Nanobody mutations at the surface of a LexA DNA-binding domain

The nanobody covers one face of a helix and a neighbouring N-terminal loop on its target, a LexA repressor DNA-binding domain-containing protein from Chloroflexota.

Target sequence: MSYISEMKPETARVLAYLREYVKARNGMAPALNEVSKACYMSINQVRIHLEILEARGFLRREPRRARAIWLIDDADD

Starting nanobody: QVQLQESGGGLVQPGGSLRLSCAASGTTSTFEYAGWYRQAPGKERELVASIGPFGGTVYAESVEGRFTISRDNVKNTLYLQMNSLKPEDTAMYYCRDFDLDSWGQGTQVTVSS

Here is the predicted structure of the unmutated complex.
């Protein structure tokens, strides 16, 4: 399991936005264009950060479905 | 353009070991966010192991305890040590450098008697 202290700031910014968005919307995840706009990144950069976060164990996703992102919480965090 | 090249695959008996290597040409890769994926015939590509900028590693449950991802910053090379190989590990193995959005071309690992 990876911790936030083990990631670059831009990756951490995407994760923080995802967590706040999902909390505010009862579990619904943002669309990629919403992440892109909020984090000041291209859609391709967002995709890469989502793939990093998935590979690092912070979320699961289905790439062919809109909003198909599920966060993985660390109980010790 | 950055090119990633895997090597070290081959035919091995169950219980055997192999060490995969991934070298970057073009000298810009550091493998700060990097990983190994595999794809068996008829299946989707799946994550095997990943490593982050500060050395933290994550493994697929099916390989944890048997496989070890590492990198050598001097040689600019990513490694996957595979021990206690099983037939289910048979697949094409790909390295990835996430920071460069780059994939290697793959190296075949075949575990059979």
């Amino acid at each position: 399991m990876s911790y936030i202290s083990e990631m670059k700031p831009e990756t951490a910014r995407v994760l923080a936005y995802l967590r706040e968005y999902v909390k505010a919307r009862n579990g619904m995840a943002p669309a990629l264009n919403e992440v892109s706009k909020a984090c000041y990144m291209s859609i391709n950069q967002v995709r890469i950060h989502l793939e990093i976060l998935e590979a690092r164990g912070f979320l699961r996703r289905e790439p062919r479905r809109a909003r198909a992102i599920w966060l993985i919480d660390d109980a010790d965090d | 353009q950055v090119q990633l090249q895997e090597s070290g695959g081959g035919l091995v008996q169950p219980g055997g070991s192999l060490r995969l290597s991934c070298a970057a040409s073009g000298t810009t890769s550091t493998f700060e966010y990097a990983g190994w994926y595999r794809q068996a015939p008829g299946k989707e590509r799946e994550l095997v192991a990943s490593i982050g900028p500060f050395g933290g590693t994550v493994y697929a449950e099916s390989v944890e305890g048997r496989f070890t991802i590492s990198r050598d910053n001097v040689k600019n090379t990513l490694y996957l040590q595979m021990n206690s190989l099983k037939p289910e590990d048979t697949a094409m193995y790909y390295c990835r450098d996430f920071d460069l959005d780059s994939w290697g071309q793959g190296t075949q690992v075949t575990v059979s008697s």

The target's helix presents hydrophobic Ile48, Ile52 and Ala55 among charged Arg47, Glu51 and Arg56, while the loop offers Glu6, Met7 and Lys8. The binder's CDR3 lies against the helix, and CDR1 and CDR2 span both elements. Numbering is sequential along each chain, without an antibody scheme.

All structures and binding effects here are a prediction model's estimates, and none is measured. Each design is built on and compared with the reference, the best design so far, which is initially the starting nanobody.

1. In silico, G52E lowers affinity sharply relative to the reference. The binder's Gly52, in CDR2, only grazes the target's Arg56. Glutamate could in principle pair with arginine, but the model cannot place this variant reliably, so there may be no room for the side chain.

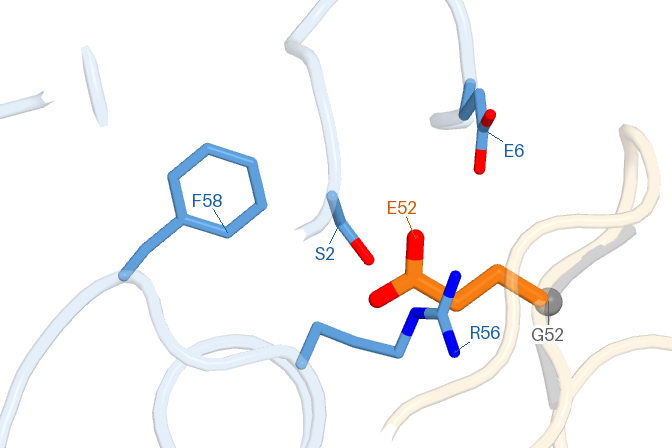
G52E laid onto the reference pose near target Glu6, Arg56 and Phe58, with the old side chain gray, the new one orange and target residues blue. Throughout, dashed lines are the polar contacts of just the one model drawn; the text goes by what most predictions agree on, which may be fewer bonds.

2. With I51E and P53Y, the binder's predicted hold is much weaker. In CDR2, Ile51 brushes the target's Arg56 and Pro53 rests against its Lys8. No dependable binding mode emerges. Charging a hydrophobic position or removing proline's backbone constraint could each unsettle the loop.

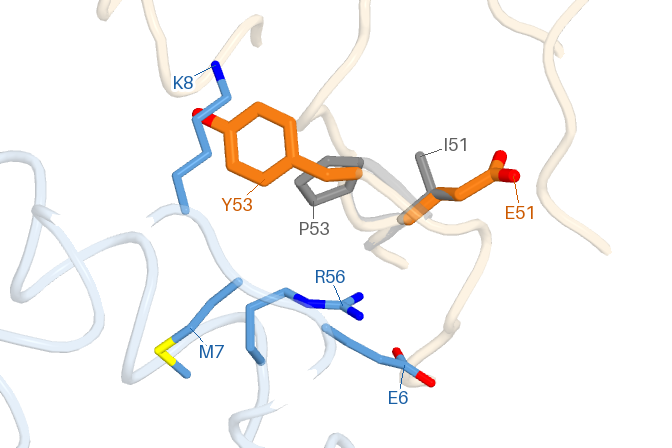
I51E and P53Y laid onto the reference pose, with target Met7, Lys8 and Arg56.

3. The computed effect of R96H with D99E is a large loss of engagement. These CDR3 residues form salt bridges in the reference, Arg96 to the target's Glu51 and Asp99 to its Lys8. The variant's placement is uncertain. Histidine is shorter and mostly neutral, so it plausibly loses the first bridge, but the longer glutamate may also matter.

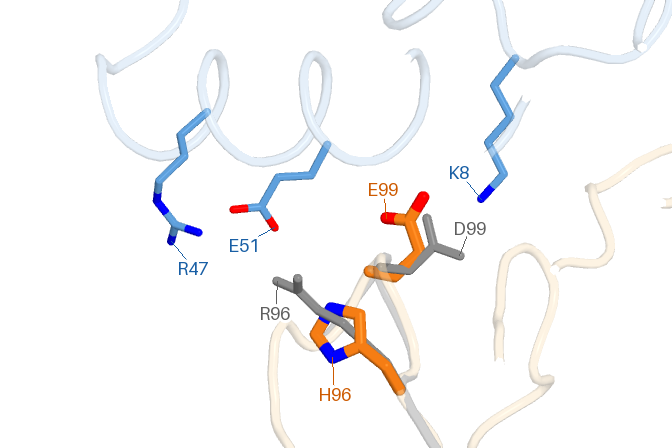
R96H and D99E laid onto the reference pose, with target Lys8, Arg47 and Glu51.

4. Should the binder carry T57M and V58E, its affinity is expected to fall steeply. Thr57 skims the target's Arg56, and Val58 leans against it. Despite offering that arginine an opposite charge, the variant finds no convincing pose, and the two CDR2 mutations cannot be judged separately.

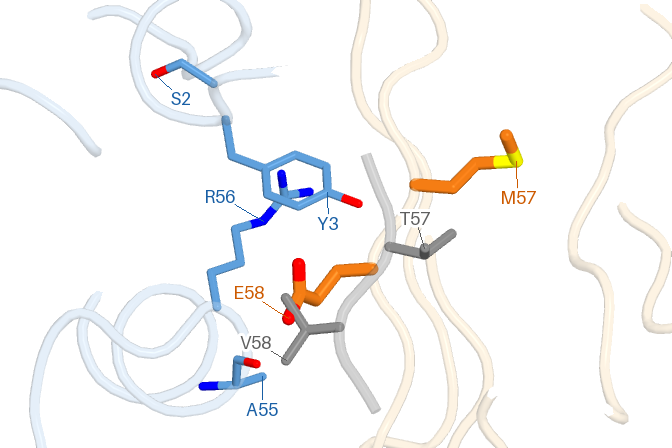
T57M and V58E, with target Ala55 and Arg56.

5. Take G52R with G56D: the pair hurts predicted binding badly. Both CDR2 glycines lie by the target's Arg56, and Gly56 hydrogen-bonds to it through its own backbone. The model settles on no clear complex, perhaps because this turn needs glycine's small size and flexibility.

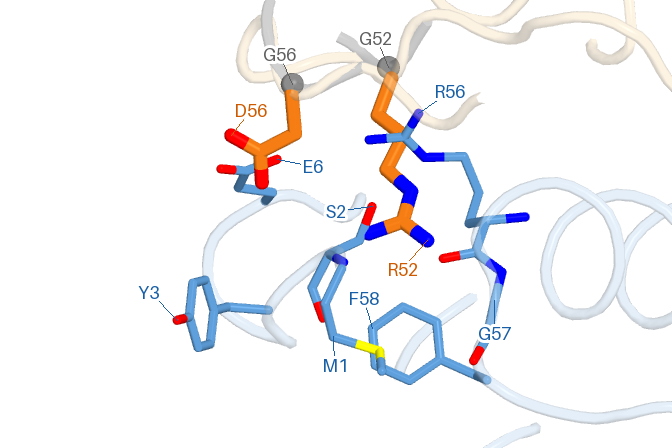
G52R and G56D laid onto the reference pose, with target Glu6, Arg56 and Gly57.

6. The V58I variant's computed affinity is on par with the reference. Isoleucine lies against the target's Arg56 just as valine does, so the extra carbon appears to be tolerated without adding anything. The starting nanobody remains the reference.

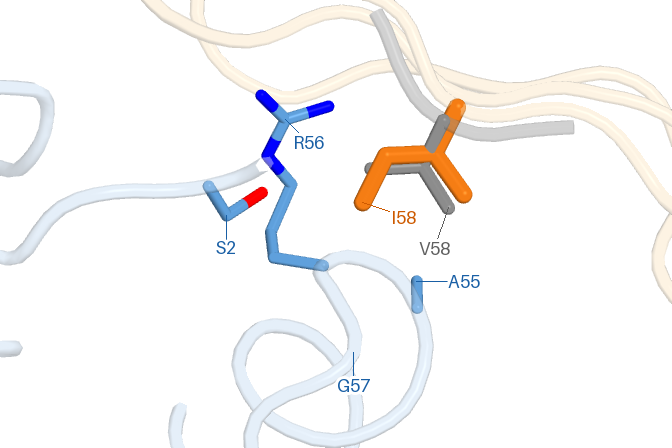
V58I, with target Ala55, Arg56 and Gly57.

7. With Y33N and F54Y, the modelled hold is much stronger, and this design becomes the reference. In CDR1, Tyr33 touches the target's Met7, Lys8 and Ile52 and hydrogen-bonds to Thr11 and the Lys8 backbone. Asn33 keeps only the Ile52 contact, and the binder's Glu32 loses its packing against Lys8. In CDR2, Tyr54 meets the target's Glu6 as phenylalanine does. These contacts do not explain the gain, and neither mutation can be credited alone.

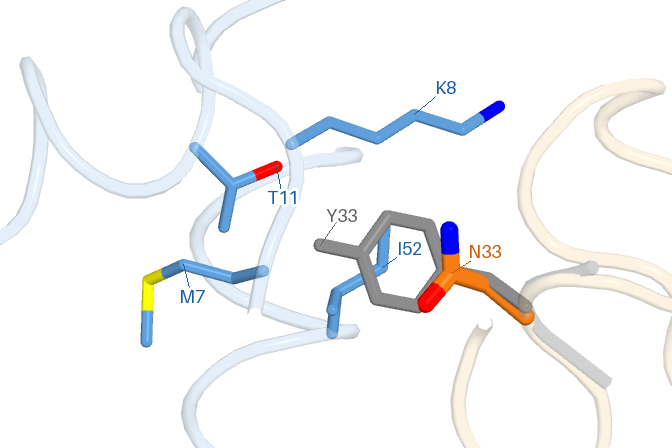
Y33N, with target Met7, Lys8, Thr11 and Ile52.

8. The predicted effect of V58N is a clear improvement, and it is carried forward into the reference. Asparagine keeps valine's contact with the target's Arg56 and adds a hydrogen bond to the Ala55 backbone, a natural partner for an amide at the end of a helix. This may seat the whole binder better: Glu32 regains its packing against the target's Lys8, Pro53 reaches Met7, and Tyr54 reaches Ser5.

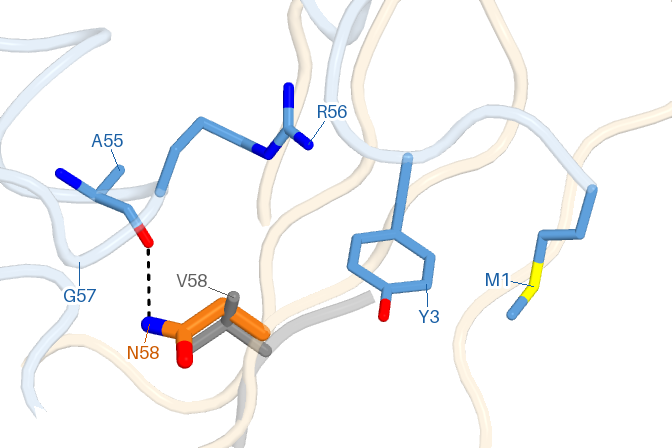
V58N, with target Ala55, Arg56 and Gly57.

9. If the binder carries S50N and N58D, its predicted affinity drops sharply. Ser50 and Asn58 both hydrogen-bond from CDR2 to the backbone of the target's Ala55. The variant has no trustworthy pose. Aspartate cannot donate to a backbone carbonyl, which may contribute alongside the added bulk at position 50.

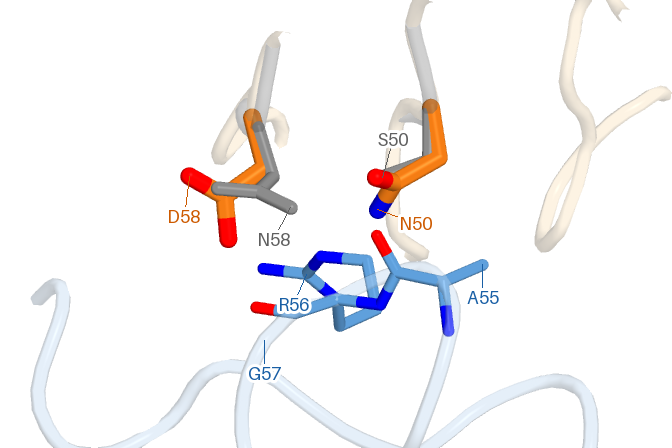
S50N and N58D laid onto the reference pose, with target Ala55 and Arg56.

10. Consider T57N with N58S, which greatly harms modelled binding. Thr57 has no steady partner, and Asn57 only grazes the target's Met1. Ser58 keeps the hydrogen bond to Ala55 but loses Arg56, while the binder's Tyr54 leaves Ser5. Serine may be too short for both roles, though T57N could share the blame.

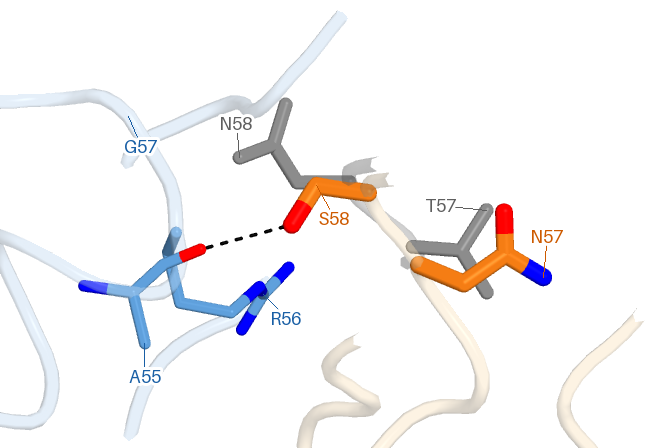
T57N and N58S, with target Ala55, Arg56 and Gly57.

11. In silico, E32K reduces affinity far below that of the reference. Glu32, in CDR1, lies along the target's Lys8 and forms a salt bridge with it. Lysine makes no lasting contact, presumably because the like charges repel. The binder's Pro53 also loses Met7, and a bridge from Asp99 to Lys8, absent in the reference, does not compensate.

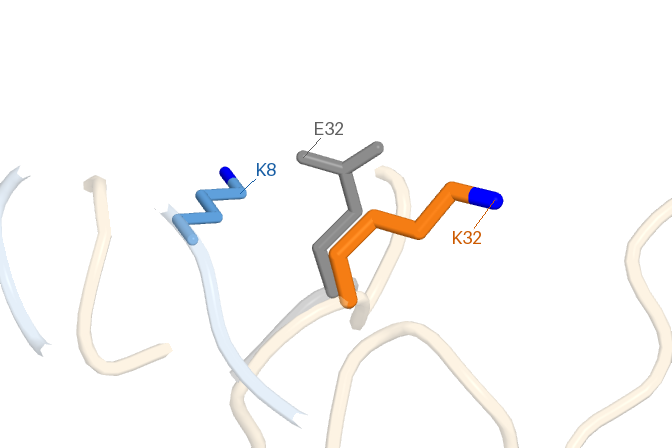
E32K, with target Lys8.

12. In the S50N variant, the predicted hold is weaker. Asparagine preserves serine's packing and hydrogen bond at the target's Ala55 and adds a hydrogen bond to Arg56. The binder's Gly56 also bonds to Arg56, and Asp99 pairs with Lys8, but Pro53 loses Met7. The local contacts do not explain the decline, though the larger side chain may nudge CDR2 out of place.

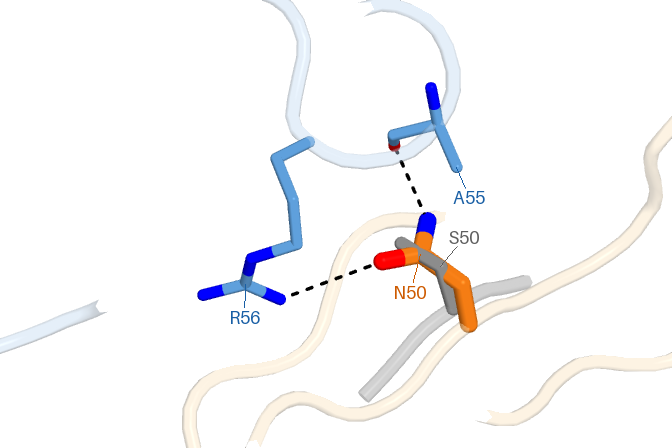
S50N, with target Ala55 and Arg56.

13. The modelled effect of Y54W is greatly reduced engagement. Tyr54 lies along the target's Ser5, Glu6 and Met7, whereas tryptophan touches only Glu6. Again the binder's Pro53 loses Met7 while Asp99 gains Lys8. The broader ring probably fits this stretch of loop less well.

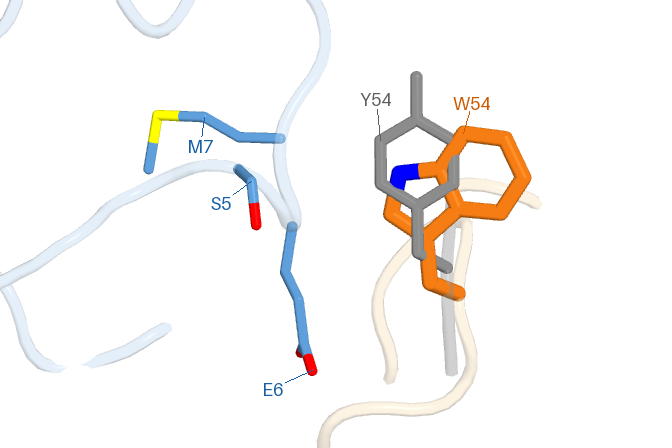
Y54W, with target Ser5, Glu6 and Met7.

14. Should the binder carry N33L and G56Y, its affinity is predicted to fall a long way. Asn33 sits against the target's Ile52, and Gly56 lightly touches Glu6 and Arg56. Leucine would seem a fair partner for isoleucine, yet the complex cannot be modelled with confidence. Tyrosine may crowd the CDR2 turn, although its effect is not isolated.

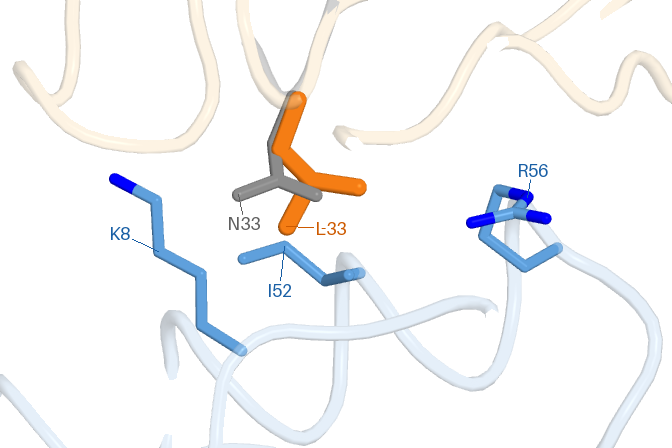
N33L laid onto the reference pose, with target Lys8, Ile52 and Arg56.

15. Now take I51W with P53Y, which severely hurts predicted binding. Ile51 is at the fringe of the target's Arg56, and Pro53 nestles against Met7 and Lys8. No reliable pose results. P53Y is shared with design 2, which casts suspicion on it, but both designs also replace Ile51.

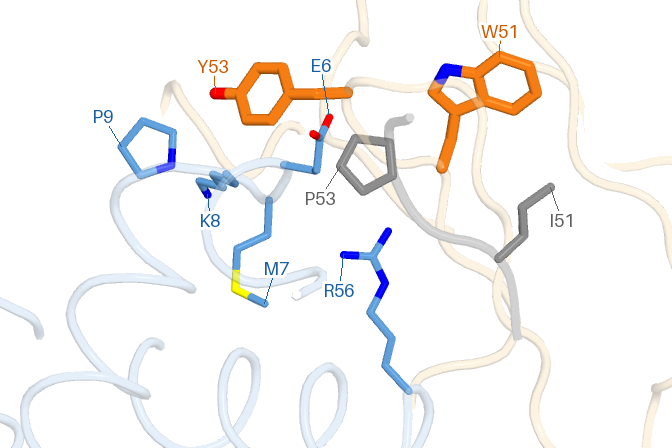
I51W and P53Y, with target Met7, Lys8 and Arg56.

16. With E32Y and S50D, computed affinity declines steeply. The mutations remove the charge that pairs with the target's Lys8 and the hydroxyl that bonds to its Ala55 backbone. The variant's position is unresolved, and either loss could be responsible.

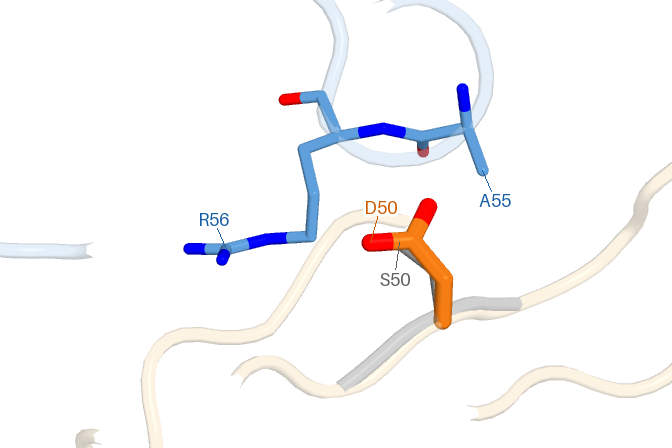
S50D laid onto the reference pose, with target Ala55 and Arg56.

17. In the S50I variant, the expected hold is much weaker. Isoleucine still touches the target's Ala55 but cannot make serine's hydrogen bond. The binder's Asn33 loses Ile52, and Pro53 and Tyr54 both lose Met7, although Gly56 bonds to Arg56 and Asp99 to Lys8. Since asparagine keeps the Ala55 bond and costs less, both small size and hydrogen bonding seem to matter.

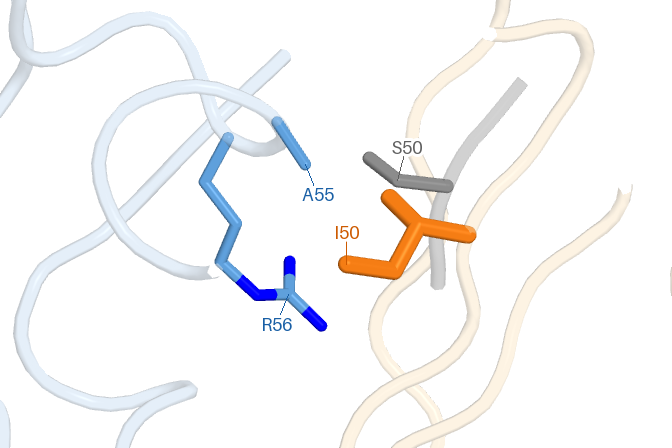
S50I, with target Ala55 and Arg56.

18. The predicted effect of Y54R is reduced engagement. Arginine trades tyrosine's packing along the target's Ser5, Glu6 and Met7 for a hydrogen bond to the Ser5 backbone, and forms no salt bridge with Glu6. The binder's Asp99 again pairs with Lys8. As with tryptophan, the lost fit along the loop is the likely cost.

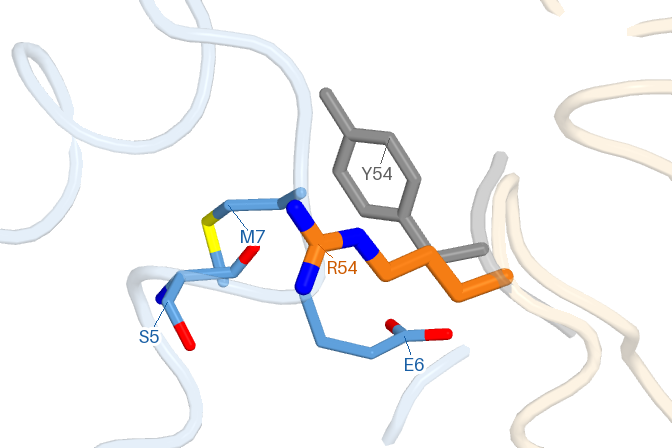
Y54R, with target Ser5, Glu6 and Met7.

The best design overall is design 8, which carries Y33N, F54Y and V58N. Its interface is modelled with confidence, and it is predicted to bind far better than the starting nanobody.

Final nanobody: QVQLQESGGGLVQPGGSLRLSCAASGTTSTFENAGWYRQAPGKERELVASIGPYGGTNYAESVEGRFTISRDNVKNTLYLQMNSLKPEDTAMYYCRDFDLDSWGQGTQVTVSS

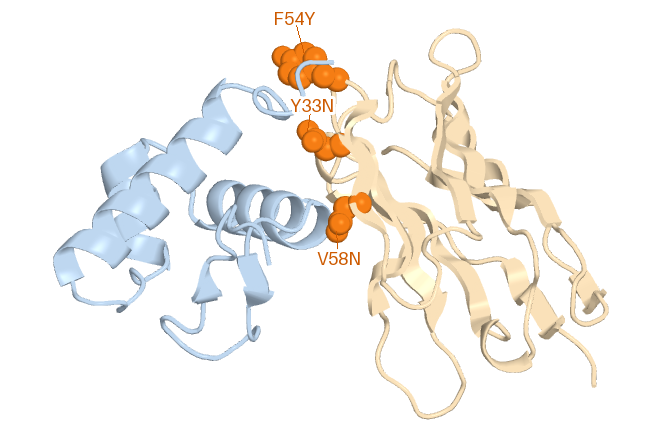
The final complex, with the target pale blue, the binder pale orange and the side chains that differ from the start as orange spheres.

The predictions favor a binder that grips the end of the target's helix and its N-terminal loop together. At the helix end, they favor a small hydroxyl at binder position 50 and asparagine at 58, both bonding to the Ala55 backbone, with Asn58 also resting on Arg56. Along the loop, they favor an acid at 32 for Lys8 and tyrosine at 54 for Ser5 through Met7, with Pro53 retained beside it. Asn33, against Ile52, is supported only in combination with Tyr54.

The remaining helix contacts come from binder Leu47 and Phe98 around Ala55, Arg96 paired with Glu51, and Asp101 paired with Arg47. Of these, only Arg96 is mutated here, and never alone.

The predictions argue against a positive charge at 32, larger residues at 50, and tryptophan or arginine at 54. Gly52 is best kept, as are Ile51 and Gly56, though the evidence for those two comes only from paired mutations. Added hydrogen bonds or salt bridges are not enough when packing against the target's Met7 and its neighbours is lost.